Researcher: The target is a nucleoside 2-deoxyribosyltransferase from Candidatus Saccharibacteria, possibly just one domain of it. The binder is an antibody Fv.

Target sequence: MQANYSNQPLHHPTPGQPAIFLAGPTPRFDVASQQLISASWRPEAVRIFAALGYEGIVYAPENHDASPQRELDLLKQARWEWEALDAATVVLFWVPRVIDRSLPTLGMPAFTTNVEFGFHIGKNPAKVIYGHPESAPKTRYLDALYTEHTGRQPGKTLEETITQAIACARALQAQDN

Starting design: VH: QVQLVQSGAEVKKPGSSVKVSCKASGGNFRNDAISWVRQAPGQGLEWMGWIFVRTGNTNYAQKFQGRVIITADESSNTAYMELNSLKSEDTAVYYCAKYDFWRRLLDDNEDYSDIEIWGQGTMVTVSS VL: DIVLTQTPLSLPVSLGDQASISCRSSQSLQDGDGVNWLHWYLQKPGQSPKLLIYKASNRISGVPDRFSGSGSGTDFTLKISRVEAEDLGVYFCSQDSISHPITFGAGTKLELK

Folding the sequences together gives this model.
């Protein structure tokens, strides 16, 4: 298994090697205190992929050390993501949404993730795997789009969602013969 | 008003297959999810699976995976459920029901009338 | 799969009695927005099931207000304030929580003493 982060050069899959893109909310930091508001879920995802024996690439659109991105070249980040999405066999959406009005940015609202999900489910639903914790609020529209366009139900844990993504990647590569 | 009308009763031998039809009238069939539920004599209800008519996507209960095929034909507003490799335990009344997964967006104050419509049921008897 | 346990399985009544039927779920049916995905049906002899209560407490249009649903999480109740002859039959609870297959309770037969 190879984790490839957006602050590193893009690693292209070899023939027959699956690649899974980790879509979902990114870490948030409080500007005033410089403290972490919401941690990335992607380090745990990488551990789960390794524990499951996954032999492909995992694309993570964040820094490898989970540090905040600097004010820098947004176009370079967008191009990396576009190329990673083009190379990906499966796009995995994990939506661990938290809406907490006591936190500076509501915690982990995942508003941009909704737009990305809508785009990908419309473009190529066969490549989309989606899940969220059962406690996540405001998921009903995404749930309906997903089940209607794929026939699948959302994964209810990160591990279950990753298991589905690995199975989906294998199935899609078998059809590409 | 949406109505679902199912095909008539069938008697089948073990090892054969049955295909039950469910014709919708009224409403917009393309927007429907059609669920299939069975009830053995004197028993409770058992969900078998559904189809989303717009996309043709299906989801089957694990117990029926590999034996059930659910399809829909938009030109005739008809859904079908085919159950293969019949056993005597498959003797039951088979119902189709309209589900609209988008109903999950409804607020508590909205009118819930006609959000779920059931067919009349089809008796399938499996005997030697 | 989510198991729904109904009690009692048989409920003999006289007309005019209050009736109360319990449905207990093996796990919470409450989603992240506080909605409980538990529904109540009535099946009369020779008929298909008919939805009475949607999302724990919402009466379907045309269902008399003597029917009320309550509860949240794992424990739910259907009450009939004054049983009428047309209320006799088998009552089922059902759940359609996201990420779970649809399941039904075993049923409660409401019948005359």
């Amino acid at each position: 298994m190879q984790a490839n982060y957006s602050n590193q050069p893009l690693h292209h899959p070899t023939p027959g090697q699956p690649a899974i893109f980790l879509a979902g909310p990114t870490p948030r930091f409080d500007v005033a205190s410089q403290q972490l508001i919401s941690a990335s879920w992607r380090p745990e995802a990488v551990r789960i992929f390794a524990a499951l024996g996954y032999e492909g690439i995992v694309y993570a659109p964040e820094n490898h050390d989970a540090s905040p991105q600097r004010e820098l070249d947004l176009l370079k980040q967008a191009r990396w993501e576009w190329e990673a999405l083009d190379a990906a066999t499966v796009v995995l959406f994990w939506v661990p949404r938290v809406i907490d009005r006591s936190l500076p940015t509501l915690g982990m609202p995942a508003f941009t993730t909704n737009v990305e999900f809508g785009f990908h489910i419309g473009k190529n639903p066969a490549k989309v795997i989606y899940g969220h914790p059962e406690s996540a609020p405001k998921t009903r529209y995404l749930d309906a789009l997903y089940t209607e366009h794929t026939g699948r139900q959302p994964g209810k844990t990160l591990e279950e969602t990753i298991t589905q993504a690995i199975a989906c990647a294998r199935a899609l590569q078998a059809q590409d013969n | 008003q949406v109505q679902l009308v199912q095909s008539g009763a069938e008697v089948k031998k073990p090892g054969s297959s049955v295909k039950v039809s469910c014709k919708a009238s009224g409403g917009n069939f393309r927007n429907d999810a059609i669920s299939w539920v069975r009830q053995a004599p004197g028993q409770g209800l058992e969900w078998m699976g559904w189809i989303f008519v717009r996309t043709g996507n299906t989801n089957y209960a694990q117990k029926f995976q590999g034996r059930v095929i659910i399809t829909a034909d938009e030109s005739s507003n008809t859904a079908y459920m085919e159950l293969n490799s019949l056993k005597s335990e498959d003797t039951a009344v088979y119902y189709c029901a309209k589900y609209d997964f988008w109903r999950r967006l409804l607020d508590d104050n909205e009118d819930y009338s006609d959000i779920e419509i059931w067919g009349q049921g089809t008796m399938v008897t499996v005997s030697s | 799969d989510i198991v729904l346990t109904q009690t009692p399985l048989s409920l003999p009544v006289s007309l005019g009695d209050q009736a109360s039927i319990s449905c207990r779920s093996s796990q919470s049916l409450q989603d992240g927005d506080g909605v409980n995905w538990l529904h109540w049906y009535l099946q009369k002899p020779g008929q298909s099931p008919k939805l009475l209560i949607y999302k724990a407490s919402n009466r379907i249009s045309g269902v008399p207000d003597r029917f009320s649903g309550s509860g949240s999480g794992t424990d739910f109740t259907l009450k009939i304030s004054r049983v009428e002859a047309e209320d006799l039959g088998v009552y089922f609870c059902s759940q359609d929580s996201i990420s779970h297959p649809i399941t039904f309770g075993a049923g409660t037969k409401l019948e005359l003493k």

Where does it sit?

Modeller: On a helical stretch around target R140 to T150 and its flanking loops, from E134 to K156. Numbering is sequential along each chain, and binder residues are marked VH or VL. All structures and binding effects here are predicted, not measured.

Researcher: The first trial is VL G32R, in CDR-L1. What happens?

Modeller: Predicted affinity is far lower. The glycine only grazes the target loop from E134 to P137, and with arginine there is no reliable pose. A long side chain may not fit so near that loop.

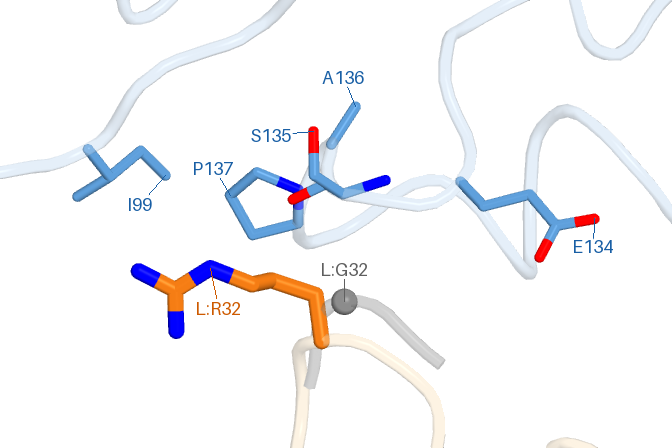
VL G32R near target E134 to P137, with the old residue in gray, the new in orange and the target in blue. Dashes in these pictures mark polar contacts in a single prediction; a bond that most other predictions lack is treated as absent in the text.

Researcher: What about VH F52N/N57H with VL Q27Y/S99L?

Modeller: That is a much poorer predicted binder, with no dependable placement. Originally VH F52 rests on target T147 and E148, VH N57 hydrogen-bonds to the backbone of E148 and H149, and VL S99 to that of P154. VL Q27 hardly reaches E134. Several contacts are put at risk together, so no one substitution can be blamed.

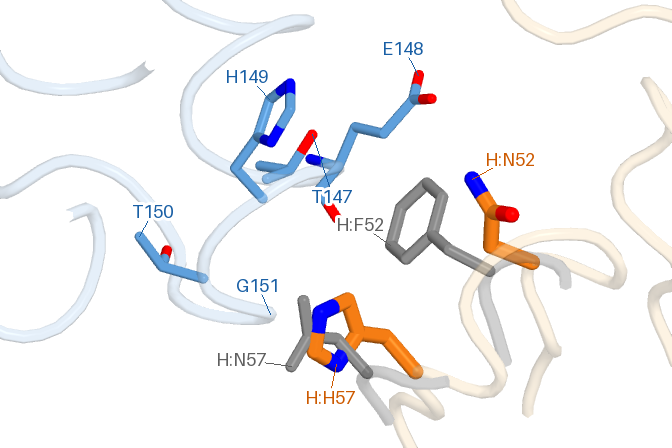
VH N57H and F52N beside target T147 to G151.

Researcher: And VL G32S/I98F/H100W?

Modeller: The predicted effect is strongly negative. In CDR-L3, VL I98 lies against target D143 and P154, while VL H100 hydrogen-bonds to E134. All three replacements add bulk, but without a trustworthy pose, crowding is only a guess.

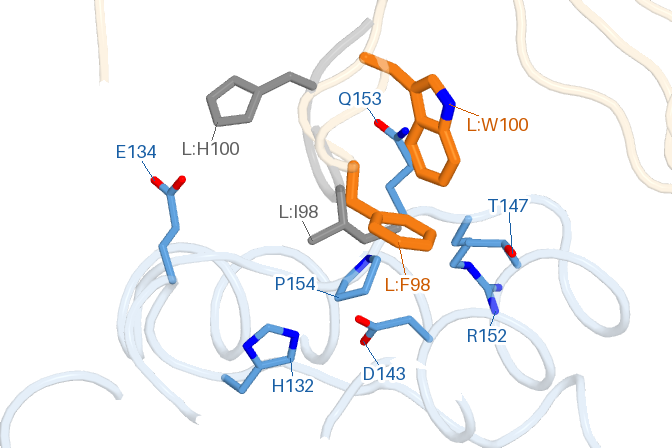
VL H100W and I98F laid onto the earlier pose, near target E134, D143, Q153 and P154.

Researcher: How does VH T55I/W102G/L105R with VL S99H fare?

Modeller: It is computed to be very unfavorable, and its position is uncertain. It removes the VH T55 hydroxyl, which bonds to the target E148 backbone, and the VH W102 ring, which covers Y141, A144 and L145. It also puts a positive charge where VH L105 meets R140, and replaces the VL S99 hydroxyl. Any of these could contribute.

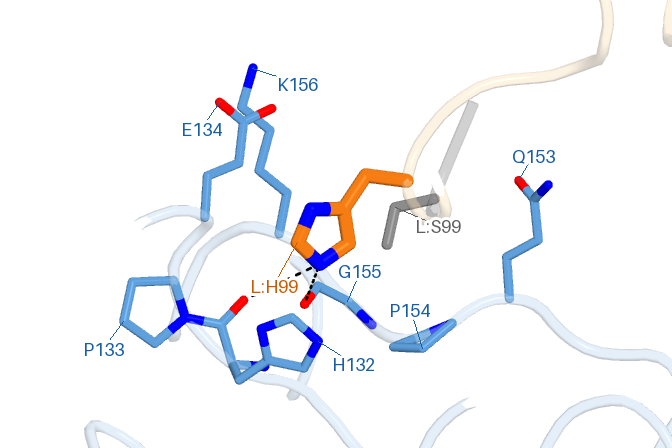
VL S99H near target Q153 to K156.

Researcher: Take VH F52W with VL D33T/I98E.

Modeller: The combination is predicted to be very harmful, again without a settled pose. VL D33 forms salt bridges with target K138 and R140, which neutral threonine cannot. Glutamate at VL 98 might repel target D143, and tryptophan might overfill VH 52.

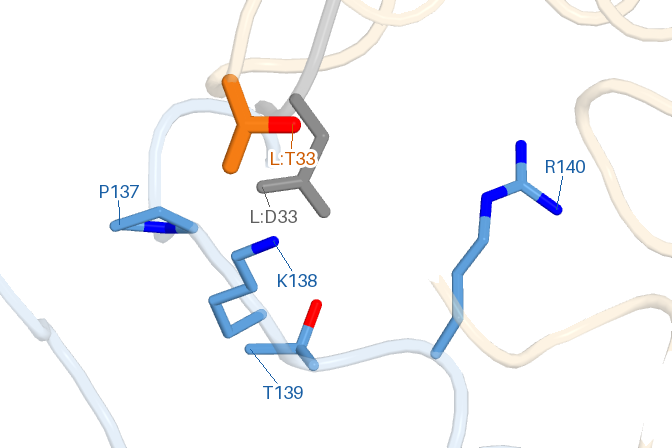
VL D33T beside target P137 to R140.

Researcher: What does VH W102L with VL S99Y/H100K do?

Modeller: Predicted affinity is much lower. Leucine cannot make the hydrogen bond from VH W102 to target E148, and both new VL side chains replace residues lying against K156, where another lysine might be repelled. No credible pose is available to test these ideas.

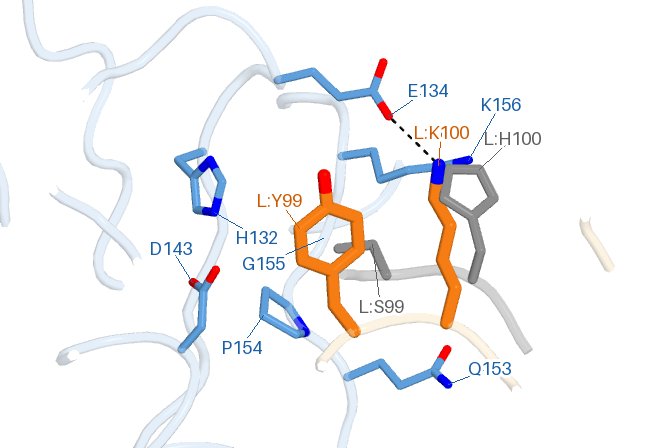
VL S99Y and H100K near target E134 and Q153 to K156.

Researcher: And VH F52H alone?

Modeller: Its predicted effect is large and negative, leaving no reliable pose. Histidine keeps a ring but is smaller and more polar. I infer that the phenylalanine in CDR-H2 supplies important nonpolar packing over target T147 and the carbon chain of E148.

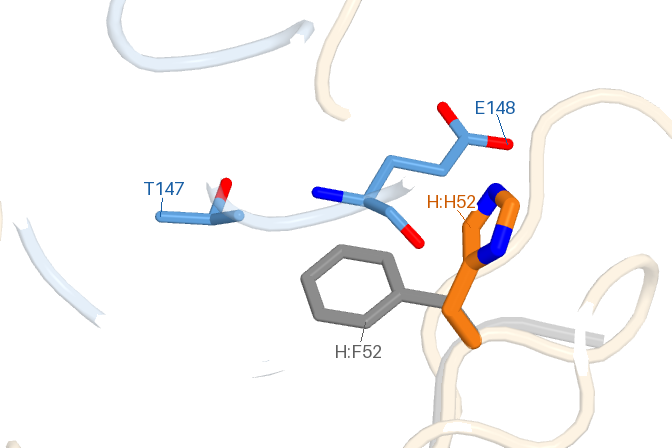
VH F52H laid onto the earlier pose, beside target T147 and E148.

Researcher: What about VH W102R, in CDR-H3?

Modeller: It is computed to be favorable and becomes the working design. Arginine gives up the tryptophan's packing on target Y141, A144 and L145, but trades its hydrogen bond to E148 for a salt bridge. VH R54 loses its own bridge to E148, VH L105 shifts from Y141 toward A144, and VH F101 and L106 pick up E148 and R140, respectively. Charge pairing from this position plausibly outweighs the lost ring.

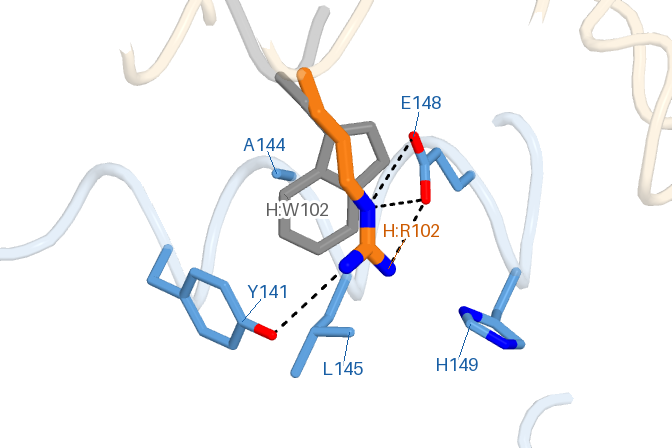
VH W102R among target Y141, A144, L145 and E148.

Researcher: On that background, how is VL I98F/S99L/H100W?

Modeller: It is a better predicted binder, so all three carry forward. CDR-L3 changes partners: VL F98 lies against target E134 and K156, VL L99 leaves P154 for R140, D143 and A144, and VL W100 trades the hydrogen bond to E134 for packing on Q153. VL D96 gains a salt bridge to R140 and VH R54 recovers its bridge to E148, although VH F101 loses contact with T147 and E148.

The larger side chains may cover this surface better. Each appeared earlier in a losing combination, so their value seems to depend on their neighbours.

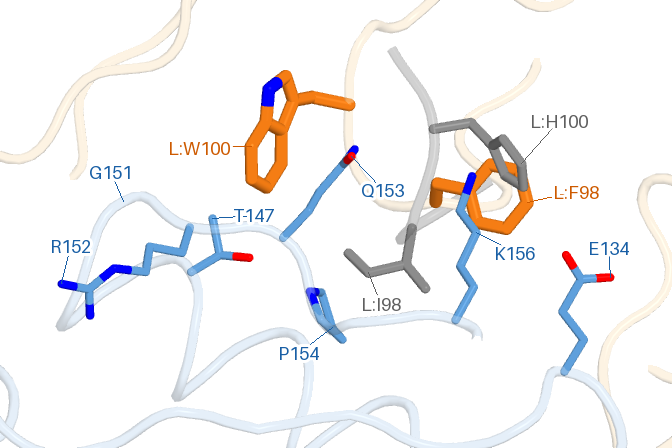
VL I98F and H100W near target E134, Q153 and K156.

Researcher: Next is VH D32Y/E110K with VL S97K/W100F.

Modeller: Predicted affinity is higher, and the working design takes all four. VL K97 keeps the serine's backbone hydrogen bond to target R140 and adds a salt bridge to E134. VL F100 holds on to Q153 and also reaches T147. Neither VH position touches the target consistently, before or after. The new VL contacts are a plausible cause, but none is tested separately.

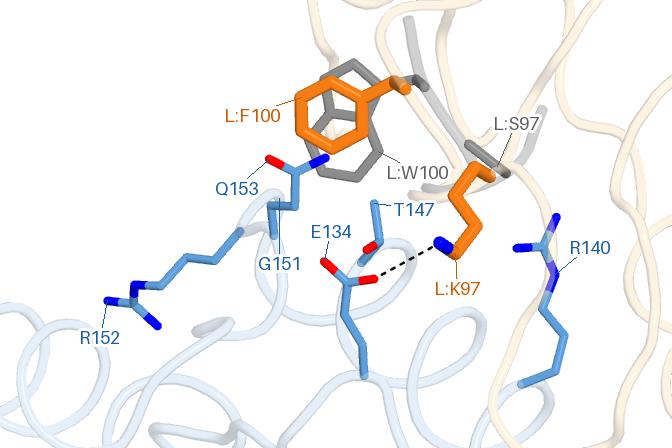
VL W100F and S97K near target E134, R140, T147 and Q153.

Researcher: What follows from VH F52V/R102D/L105I with VL G32T?

Modeller: A much poorer predicted binder. VH V52 no longer reaches target T147, and VH I105 loses A144. VH D102 forfeits the salt bridge to E148, as expected for two acids. VL G32, which by now bonds backbone to backbone with E134, becomes a threonine that bonds to the E134 backbone and presses on S135 to P137. Nearby, VL D33 loses its bridge to K138. The lost charge pairs are reasonable suspects.

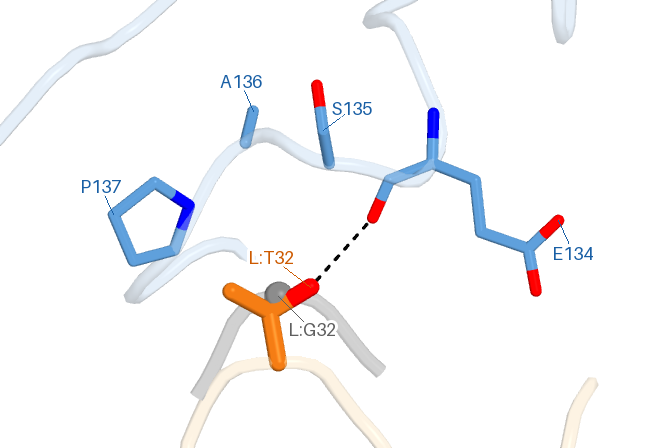
VL G32T against target E134 to P137.

Researcher: And VH L105I by itself?

Modeller: It is predicted to be harmless, with no clear gain, so leucine stays. Isoleucine keeps target Y141 and swaps A144 for R140. Either branched hydrophobic side chain appears to serve, suggesting that the previous loss comes mainly from the other substitutions.

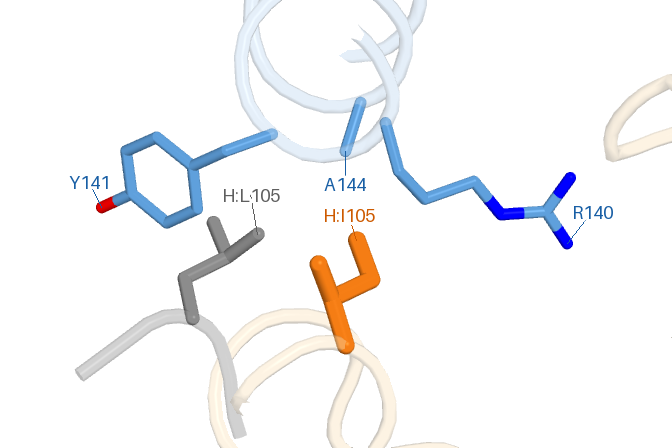
VH L105I near target R140, Y141 and A144, with the old binder laid onto the new pose.

Researcher: How about VH F52L/T58I with VL D31S/F98Y?

Modeller: That set is computed to be strongly unfavorable. VL Y98 adds a hydrogen bond to target E134, but VH L52 loses T147. VH 58 stays clear of the target and VL 31 still only brushes E134. Elsewhere, the salt bridges from VL D33 to K138 and VL D96 to R140 disappear, and VL K55 approaches the like-charged R140. Those indirect changes may outweigh the new bond.

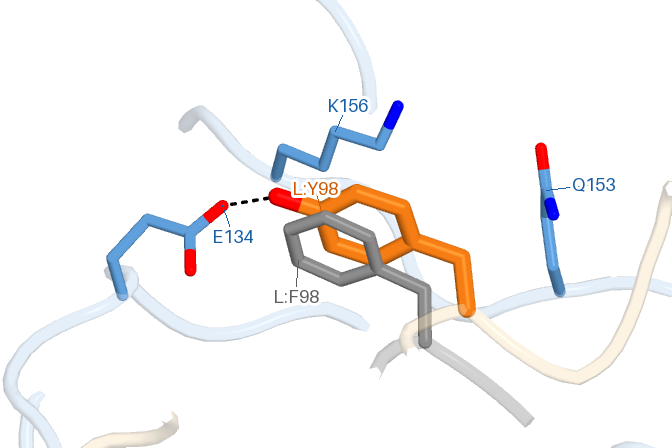
VL F98Y beside target E134, Q153 and K156.

Researcher: And VH F52K with VL G32T/D96Y/L99W?

Modeller: The predicted effect is sharply negative. VH K52 and VL W99 touch the same residues as their predecessors, but VL Y96 loses the salt bridge to target R140. VL T32 bonds to the A136 backbone instead of E134, while VL D33 slips off P137 and VL F98 off E134 and K156. The missing charge and loosened loop contacts could both matter.

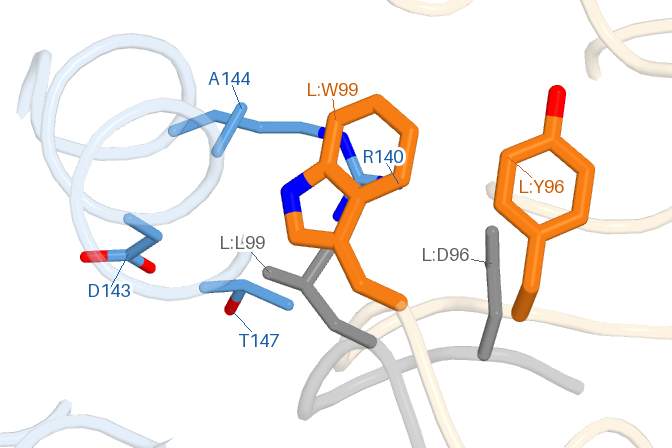
VL L99W and D96Y near target R140, D143, A144 and T147.

Researcher: Which design is best overall?

Modeller: The one carrying VH D32Y/W102R/E110K and VL S97K/I98F/S99L/H100F. Its predicted affinity is far higher than at the start, and its interface is modelled with confidence.

Final design: VH: QVQLVQSGAEVKKPGSSVKVSCKASGGNFRNYAISWVRQAPGQGLEWMGWIFVRTGNTNYAQKFQGRVIITADESSNTAYMELNSLKSEDTAVYYCAKYDFRRRLLDDNKDYSDIEIWGQGTMVTVSS VL: DIVLTQTPLSLPVSLGDQASISCRSSQSLQDGDGVNWLHWYLQKPGQSPKLLIYKASNRISGVPDRFSGSGSGTDFTLKISRVEAEDLGVYFCSQDKFLFPITFGAGTKLELK

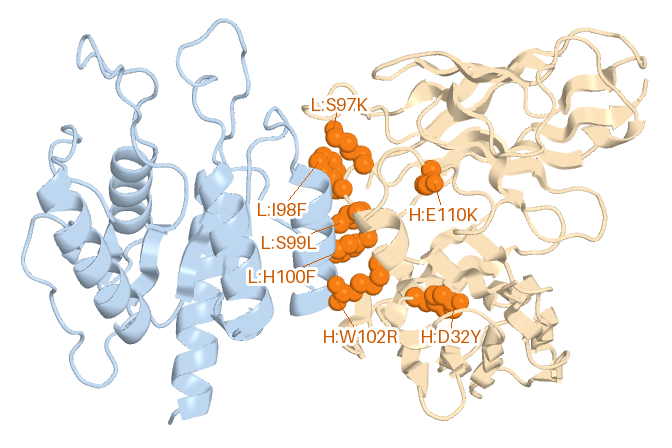
The final complex, with the target pale blue, the binder pale orange and side chains that differ from the start as orange spheres.

Researcher: So what does this target want from a binder?

Modeller: The predictions favor complementary charges: arginine at VH 102 for target E148, lysine at VL 97 for E134, and aspartates at VL 33 and 96 for K138 and R140. They favor phenylalanine at VH 52 over T147 and E148, leucine or isoleucine at VH 105 against Y141, and VL F98, L99 and F100 together across the helix and loops. Small polar side chains at VH T55, N57 and N59 hold the target backbone from E148 to G151.

The clearest things to avoid are arginine at VL 32 and histidine at VH 52, each predicted to be very harmful alone. Every other replacement of VL G32 or VH F52 also loses, as does removing the aspartate at VL 33 or 96 or putting one at VH 102, though that evidence comes only from combinations.